# A nanobody against a bacterial plasmid-related protein

The starting design was a 120-residue nanobody (VHH), modelled against helices and loops of a plasmid-related protein from bacteria.

Starting design: QLQLVESGGGLVQAGGSMRLSCAASGTSTIIIMGWHRQAPGKQRELVARILKEVTDDDDSVKGRFTISRDNTKNTVYLQMNSLKVEDTAVYYCAADARREDHPHGKRLYWGQGTQVTVSS

Target: MSIITCDTPRCALDESAWRALCETAAAQAMKGCGLSHDYYVERFSSAIDTQLGRLPESQRAQALQIAQKWDYATPAARQEAQDWNAENGYCSHGIELGYCPAGCDSY

In silico complex, binder last:
Amino acid sequence: MSIITCDTPRCALDESAWRALCETAAAQAMKGCGLSHDYYVERFSSAIDTQLGRLPESQRAQALQIAQKWDYATPAARQEAQDWNAENGYCSHGIELGYCPAGCDSY
Amino acid sequence: QLQLVESGGGLVQAGGSMRLSCAASGTSTIIIMGWHRQAPGKQRELVARILKEVTDDDDSVKGRFTISRDNTKNTVYLQMNSLKVEDTAVYYCAADARREDHPHGKRLYWGQGTQVTVSS
């Protein structure tokens, strides 16, 4: 089922369809994340990145702005957060090593 | 800093309903909240969570428990219906919240827990 309603460069984003896609992606990303916001953001944002690539470029800025309602983060922002985690004793889920409910421990 | 205070627990008969509340106070920005439970001799397990408007409940309580929030009171609720004896546990509110000292740093906070006892 297509969420993209127009294939010309100047067509407006179908906001209703895009919001529904974001809701579905967010629900899927929540599964298995425990309470890790970082893990949720990685899964949600990766799925959104794929869908953004299917949109005309003229629609992508608005689509990104809408996706921020569900905490979308760009690949660069996610990498910066993971670099910080690695430097400061946090696991890839963004929780202090030894305390992550997913069982992330230092090696 | 963040404090989480659970309330609403107690004794209830099987088949009954109960609503737990978790009031959050402090200076940290809450990102995700959830409810865990720990029965005697078992590990603490997540039963429901909420991020903004997105909710998810664990398969073990599927369809019987509903998490919701009141943004005006910074409070999260767990509505528990069709309660079973195996739901007996200490229920903990938990939150992943932003630390004030860095935009990426987050910390997991726990409440003290509230006992729910389901009698047959």

Numbering is sequential along each chain, not by an antibody scheme. All structures and binding outcomes here were predicted in silico, and none was measured.

The binder's I32, H36 and L108 gathered around target L35, while its I31 rested on target H37. CDR2 covered target M30, with salt bridges to target K31 and D71 alongside. CDR3 laid two histidines against target W84 and paired basic side chains with target D38 and E96. Each mutation was made on the best design so far, called the parent.

## R107->K

The binder was changed by R107->K, with no net effect on predicted binding. This CDR3 arginine had formed a salt bridge with target E96. The shorter lysine kept the charge but found no stable partner, while binder R99 gained packing against target Y90. The bridge seemed dispensable, and the starting design remained the parent.

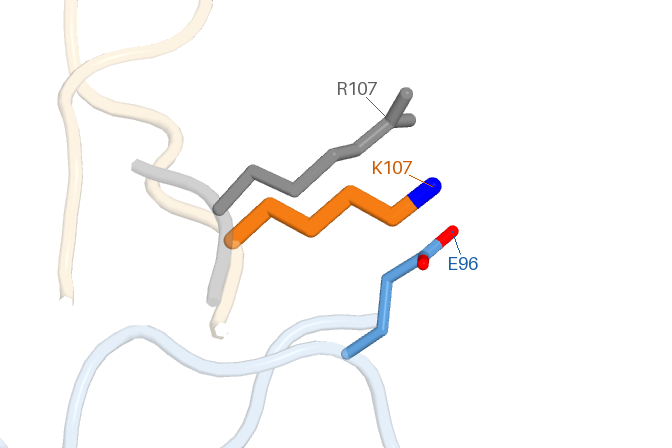
R107->K beside target E96, with the old side chain gray, the new one orange and target residues blue. These views use one predicted model apiece and draw its polar contacts as dashes; the text follows the consensus of the predictions, so the two can differ.

## G105->A

In a word, the prediction for G105->A was better. Glycine in CDR3 had only grazed target W84, whereas alanine set a methyl group against it. Added nonpolar contact and a less flexible loop may both have helped. Nearby, binder K106 left target H37 for G94 and gained a hydrogen bond from its backbone to target Y90. Binder D56 and D96 each lost a polar contact, but the design became the parent.

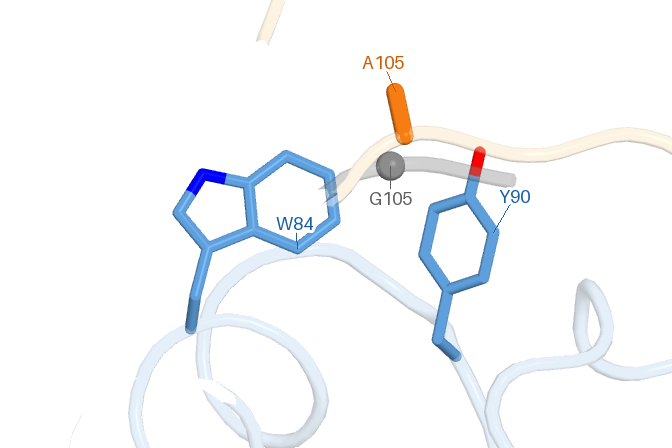
G105->A with target W84 and Y90.

## K106->F

Predicted affinity after K106->F was severely compromised. The CDR3 lysine had formed a salt bridge with target D38, lain against G94 and bonded through its backbone to Y90. With phenylalanine, the binder could not be placed reliably. Loss of the charge pair was a plausible cause, though no dependable structure showed it. The mutation was dropped.

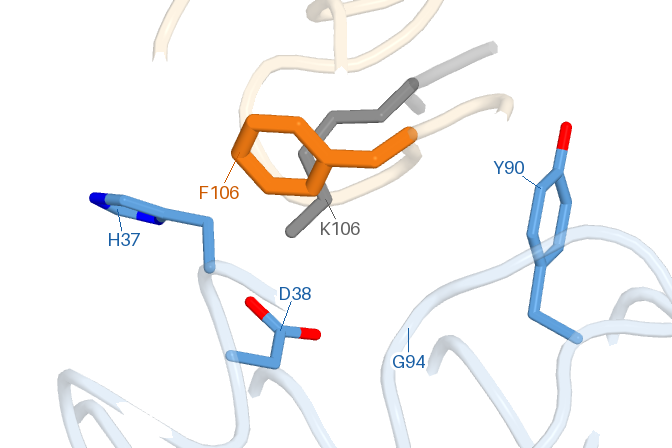
K106->F with target H37, D38, Y90 and G94.

## I31->S

In the presence of I31->S, modelled binding appeared unaffected. Despite its smaller size, serine maintained this CDR1 position's contact with target H37. Binder D56 and D96 recovered their polar contacts, while binder R99 lost its links to target Y90 and E96. These shifts may have cancelled, and the parent was retained.

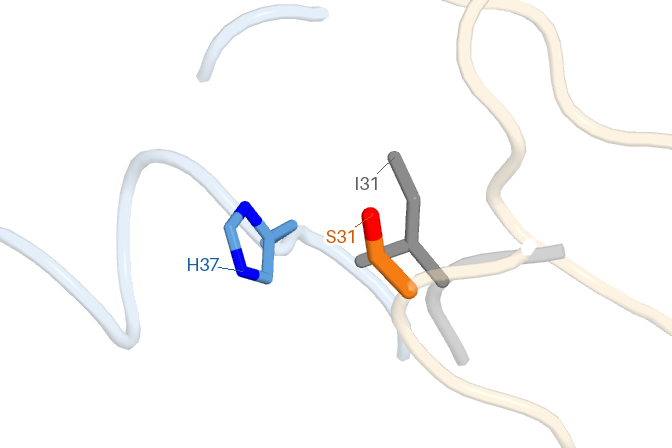
I31->S beside target H37.

## D96->N

The binder was altered by D96->N, and a predicted enhancement followed. The parent's CDR3 aspartate had scarcely reached target L35 and H37, but asparagine hydrogen-bonded to the backbone of L35. An amide can donate hydrogen bonds and costs less to withdraw from water than a carboxylate, which probably suited a site beside leucine. N96 was carried forward with A105.

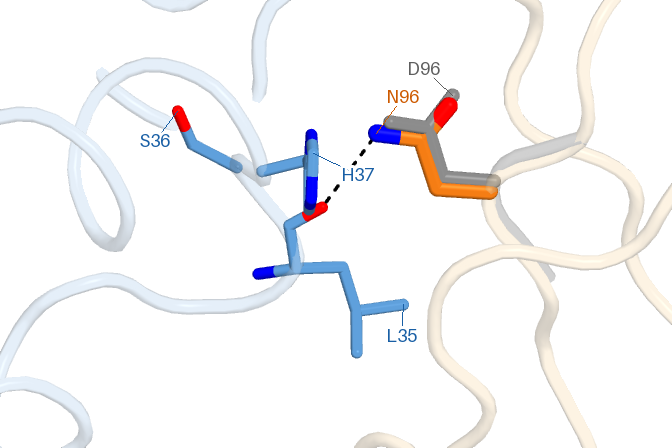
D96->N with target L35, S36 and H37.

## N96->Y

Summed up briefly, N96->Y was predicted to be far worse. Tyrosine lay against target H37, G94 and I95 and bonded to the backbone of G94, but the bond to target L35 disappeared. The new contacts evidently did not compensate, perhaps because the ring was too bulky for a site that fitted a small amide. Asparagine stayed.

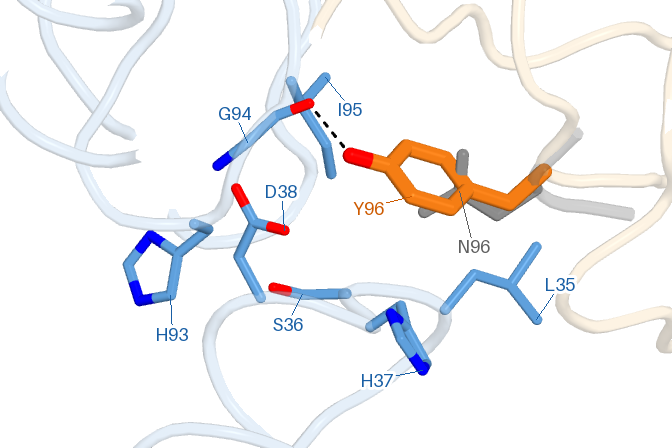
N96->Y among target L35, S36, H37, D38, H93, G94 and I95.

## E100->P

For E100->P, computed affinity was essentially unaltered. Neither residue made lasting contact with the target from this CDR3 position. Removing a charge and restricting the backbone apparently mattered little here, and the parent was kept.

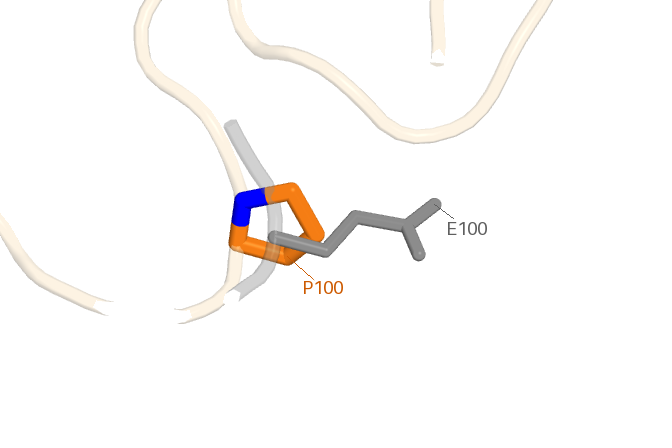
E100->P, with no target residue near enough to be drawn.

## I32->Y

With I32->Y present, predicted binding appeared diminished. The CDR1 isoleucine had nestled against target L35 and H37. Tyrosine kept both contacts and added hydrogen bonds to the target backbone at G34, L35 and S36, so the contacts alone did not explain the decline. Accommodating a large ring and burying its hydroxyl may have cost more than the bonds returned. Isoleucine was retained.

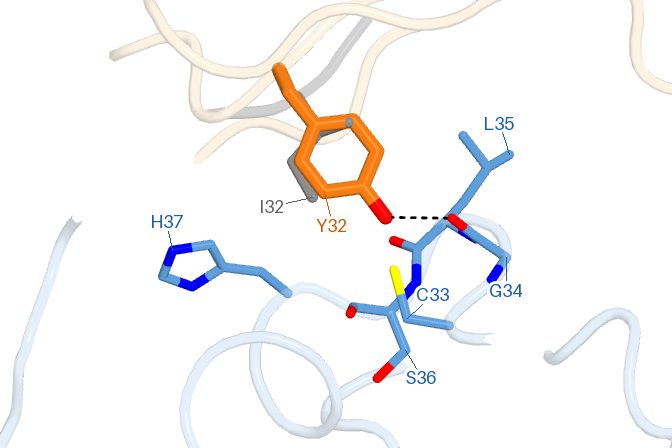
I32->Y along target C33, G34, L35, S36 and H37.

## I31->L

The binder received I31->L, and what followed was stronger predicted binding. Both isomers rested on target H37, and elsewhere binder K52 lost a hydrogen bond to the backbone of target K69. Nothing in these contacts accounted for the gain, although leucine's different branching may have fitted the histidine ring better. L31 joined N96 and A105 in the parent.

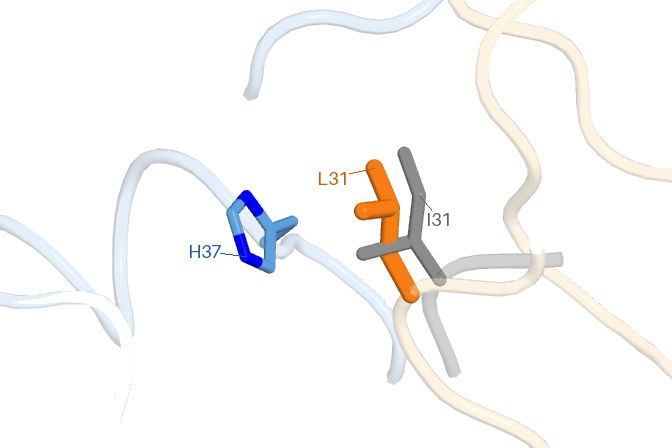
I31->L beside target H37.

## H102->N

The word for H102->N, as modelled, was neutral. The CDR3 histidine had both pressed against target W84 and hydrogen-bonded to it, whereas asparagine only brushed it. Binder R99 also lost its bonds to target Y90 and E96. New packing between binder H104 and target E80 may have offset these losses. The parent stood.

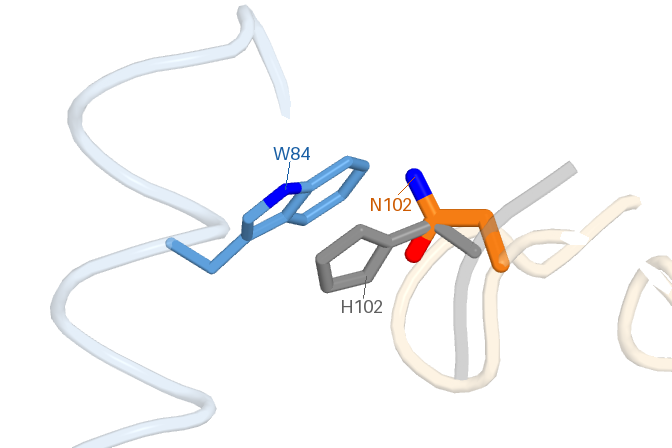
H102->N beside target W84.

## D56->A

Affinity after D56->A was predicted to be about the same. Alanine in CDR2 gave up the salt bridge to target K31 and most of the contact with target M30, and binder R49 lost its bond to the backbone of target G34. Salt bridges often yield little when water competes for both charges, as may have happened here. The mutation was not kept.

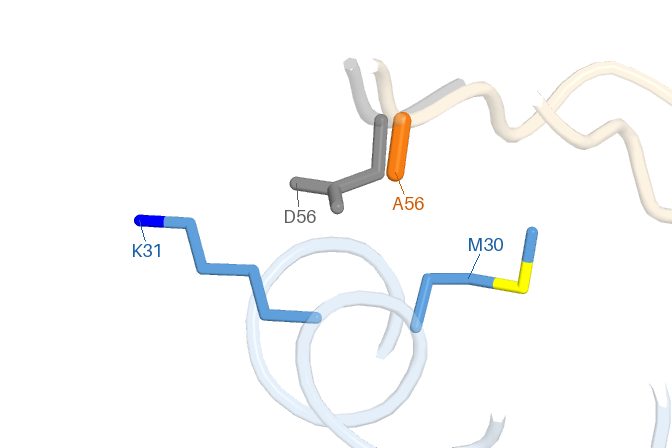
D56->A with target M30 and K31.

## K106->F on a later parent

When K106->F was made in the parent carrying L31, N96 and A105, predicted binding appeared greatly diminished. Lysine's salt bridge to target D38, its packing against H37 and its backbone bond to Y90 all vanished. Phenylalanine merely skimmed target Y90, G94, I95 and E96, and binder R99 lost its own bond to Y90. This reinforced the inference that the site called for a flexible, positive side chain. Lysine stayed.

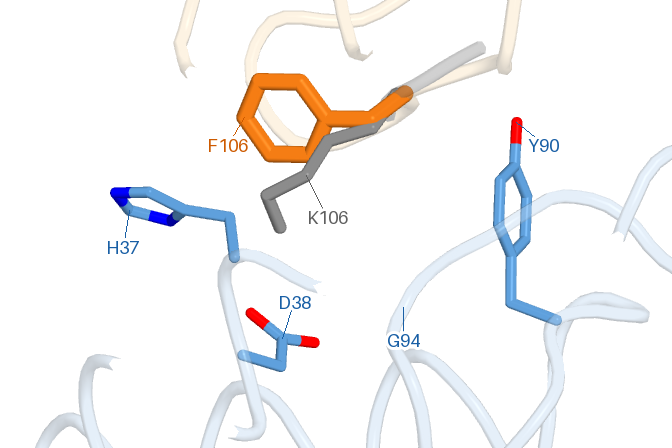
K106->F with target H37, D38, Y90 and G94.

## R49->Q

Changing the binder by R49->Q led to an enhancement of computed binding. The CDR2 arginine had lain against target M30 and G34 and bonded to both backbones. Glutamine kept the M30 packing and the G34 bond, while binder A94 and W110 came to rest on target L35.

A shorter, neutral side chain may have let the binder close around that leucine. Binder L46 lost contact with target G34, and binder D56 lost its bridge to target K31, yet this design became the parent.

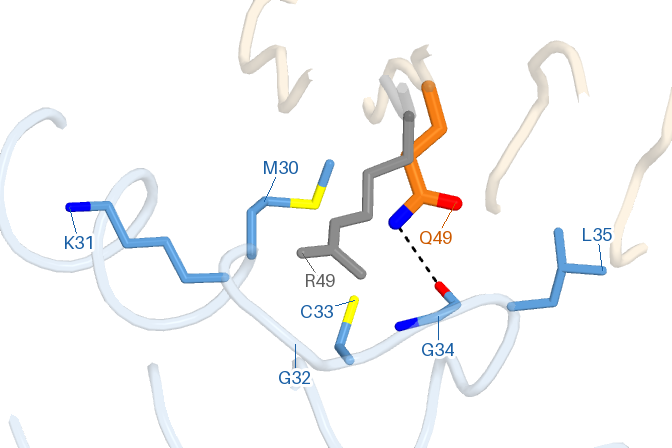
R49->Q along target M30, K31, G32, C33, G34 and L35.

## H102->N on the Q49 parent

In a word, the forecast for H102->N was again neutral. Asparagine surrendered the hydrogen bond and most of the packing at target W84. Binder R99 lost its polar contacts as before, and binder H104 parted from target A81. With no compensating contact this time, these interactions seemed to contribute little. Histidine remained in the parent.

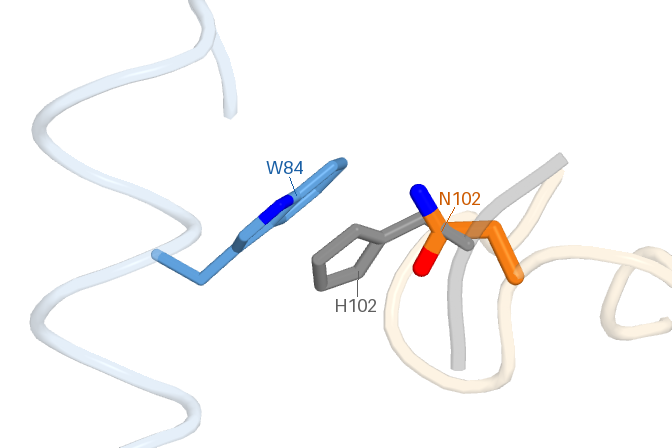
H102->N next to target W84.

## D56->A on the Q49 parent

Expected affinity for D56->A was unaltered. Aspartate had no salt bridge in this parent and simply leaned on target M30, as alanine also did. Binder V54 gained contact with target A27. The carboxylate again appeared unnecessary, but removing it brought no advantage, and the parent was unchanged.

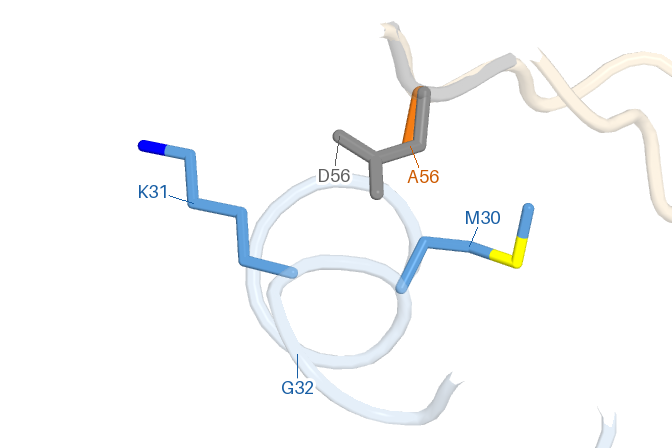
D56->A with target M30, K31 and G32.

## K52->E

In the presence of K52->E, predicted binding appeared unaffected. This CDR2 reversal replaced a salt bridge to target D71 with two neighbouring negative charges, while binder V54 picked up target A27. The contacts did not explain such tolerance, though water may have screened the charges. The parent kept lysine.

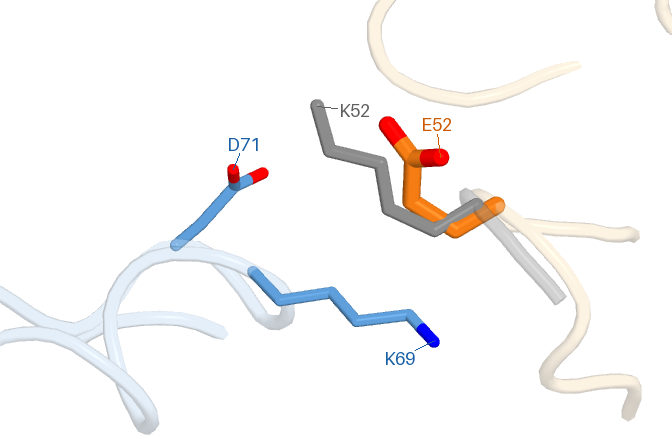
K52->E with target K69 and D71.

## L31->Q

The binder was changed by L31->Q, and the predicted consequence was impairment. Glutamine still lay against target H37 and even hydrogen-bonded to it, while binder R99 lost its bond to target Y90. Since serine had earlier matched isoleucine, polarity alone was an unlikely explanation. Leucine's particular fit seemed the better account, and leucine was retained.

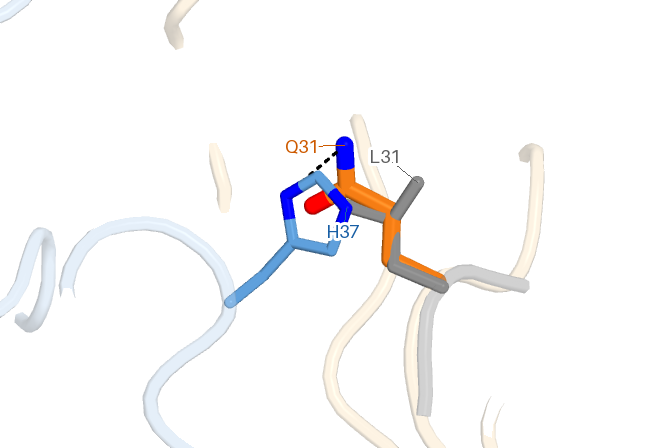
L31->Q beside target H37.

## I32->R

Put briefly, I32->R was computed to be far worse. Arginine kept contact with target H37 but abandoned L35. It bonded to the backbone of target G34, while binder Q49 switched its own bond from G34 to target M30. Introducing a charge into the nonpolar cluster around target L35 probably outweighed any gains, including a restored bridge between binder D56 and target K31. The mutation was discarded.

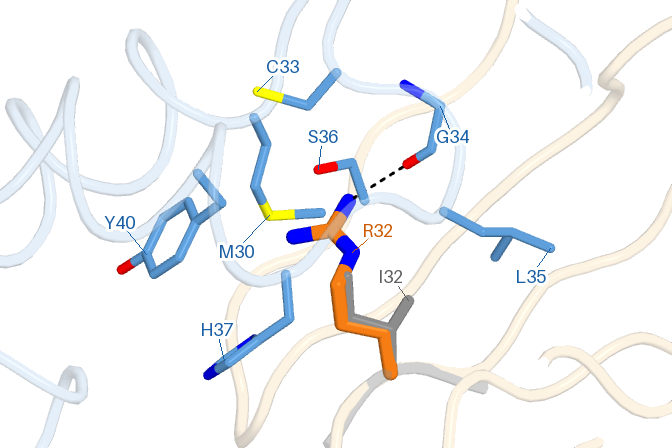
I32->R among target M30, C33, G34, L35, S36, H37 and Y40.

## The final design

The best design carried I31->L + R49->Q + D96->N + G105->A. It was predicted to bind far better than the starting design, and its interface was modelled with confidence.

Final design: QLQLVESGGGLVQAGGSMRLSCAASGTSTILIMGWHRQAPGKQRELVAQILKEVTDDDDSVKGRFTISRDNTKNTVYLQMNSLKVEDTAVYYCAANARREDHPHAKRLYWGQGTQVTVSS

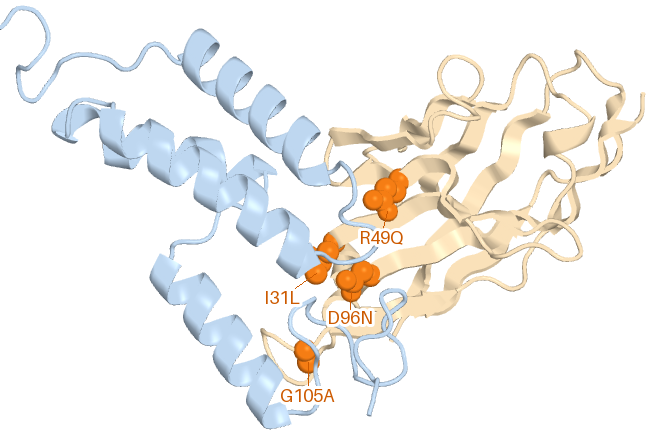
The whole final complex, with the target pale blue, the binder pale orange and side chains that differ from the start shown as orange spheres.

## What this target wanted from a binder

The predictions favored a close fit around the target stretch from G34 to H37. Binder I32, H36, A94, L108 and W110 surrounded target L35, and leucine was the best residue tried at binder position 31, against target H37. Neutral amides at binder positions 49 and 96 bonded to the target backbone and were preferred to the original charged residues. Alongside, binder Q49, L51 and V54 covered target M30.

In CDR3, the predictions favored alanine over glycine at position 105, against target W84, and strongly favored lysine over phenylalanine at 106, opposite target D38. Other charge pairs seemed less important, and the substitutions tried at binder positions 52, 56, 100, 102 and 107 made little difference.

The changes to avoid in the binder were tyrosine or arginine at 32, tyrosine at 96, phenylalanine at 106 and glutamine in place of leucine at 31. Several of these made new hydrogen bonds and still fared worse. Predicted binding improved through modest adjustments of size, shape and charge at positions already beside the target.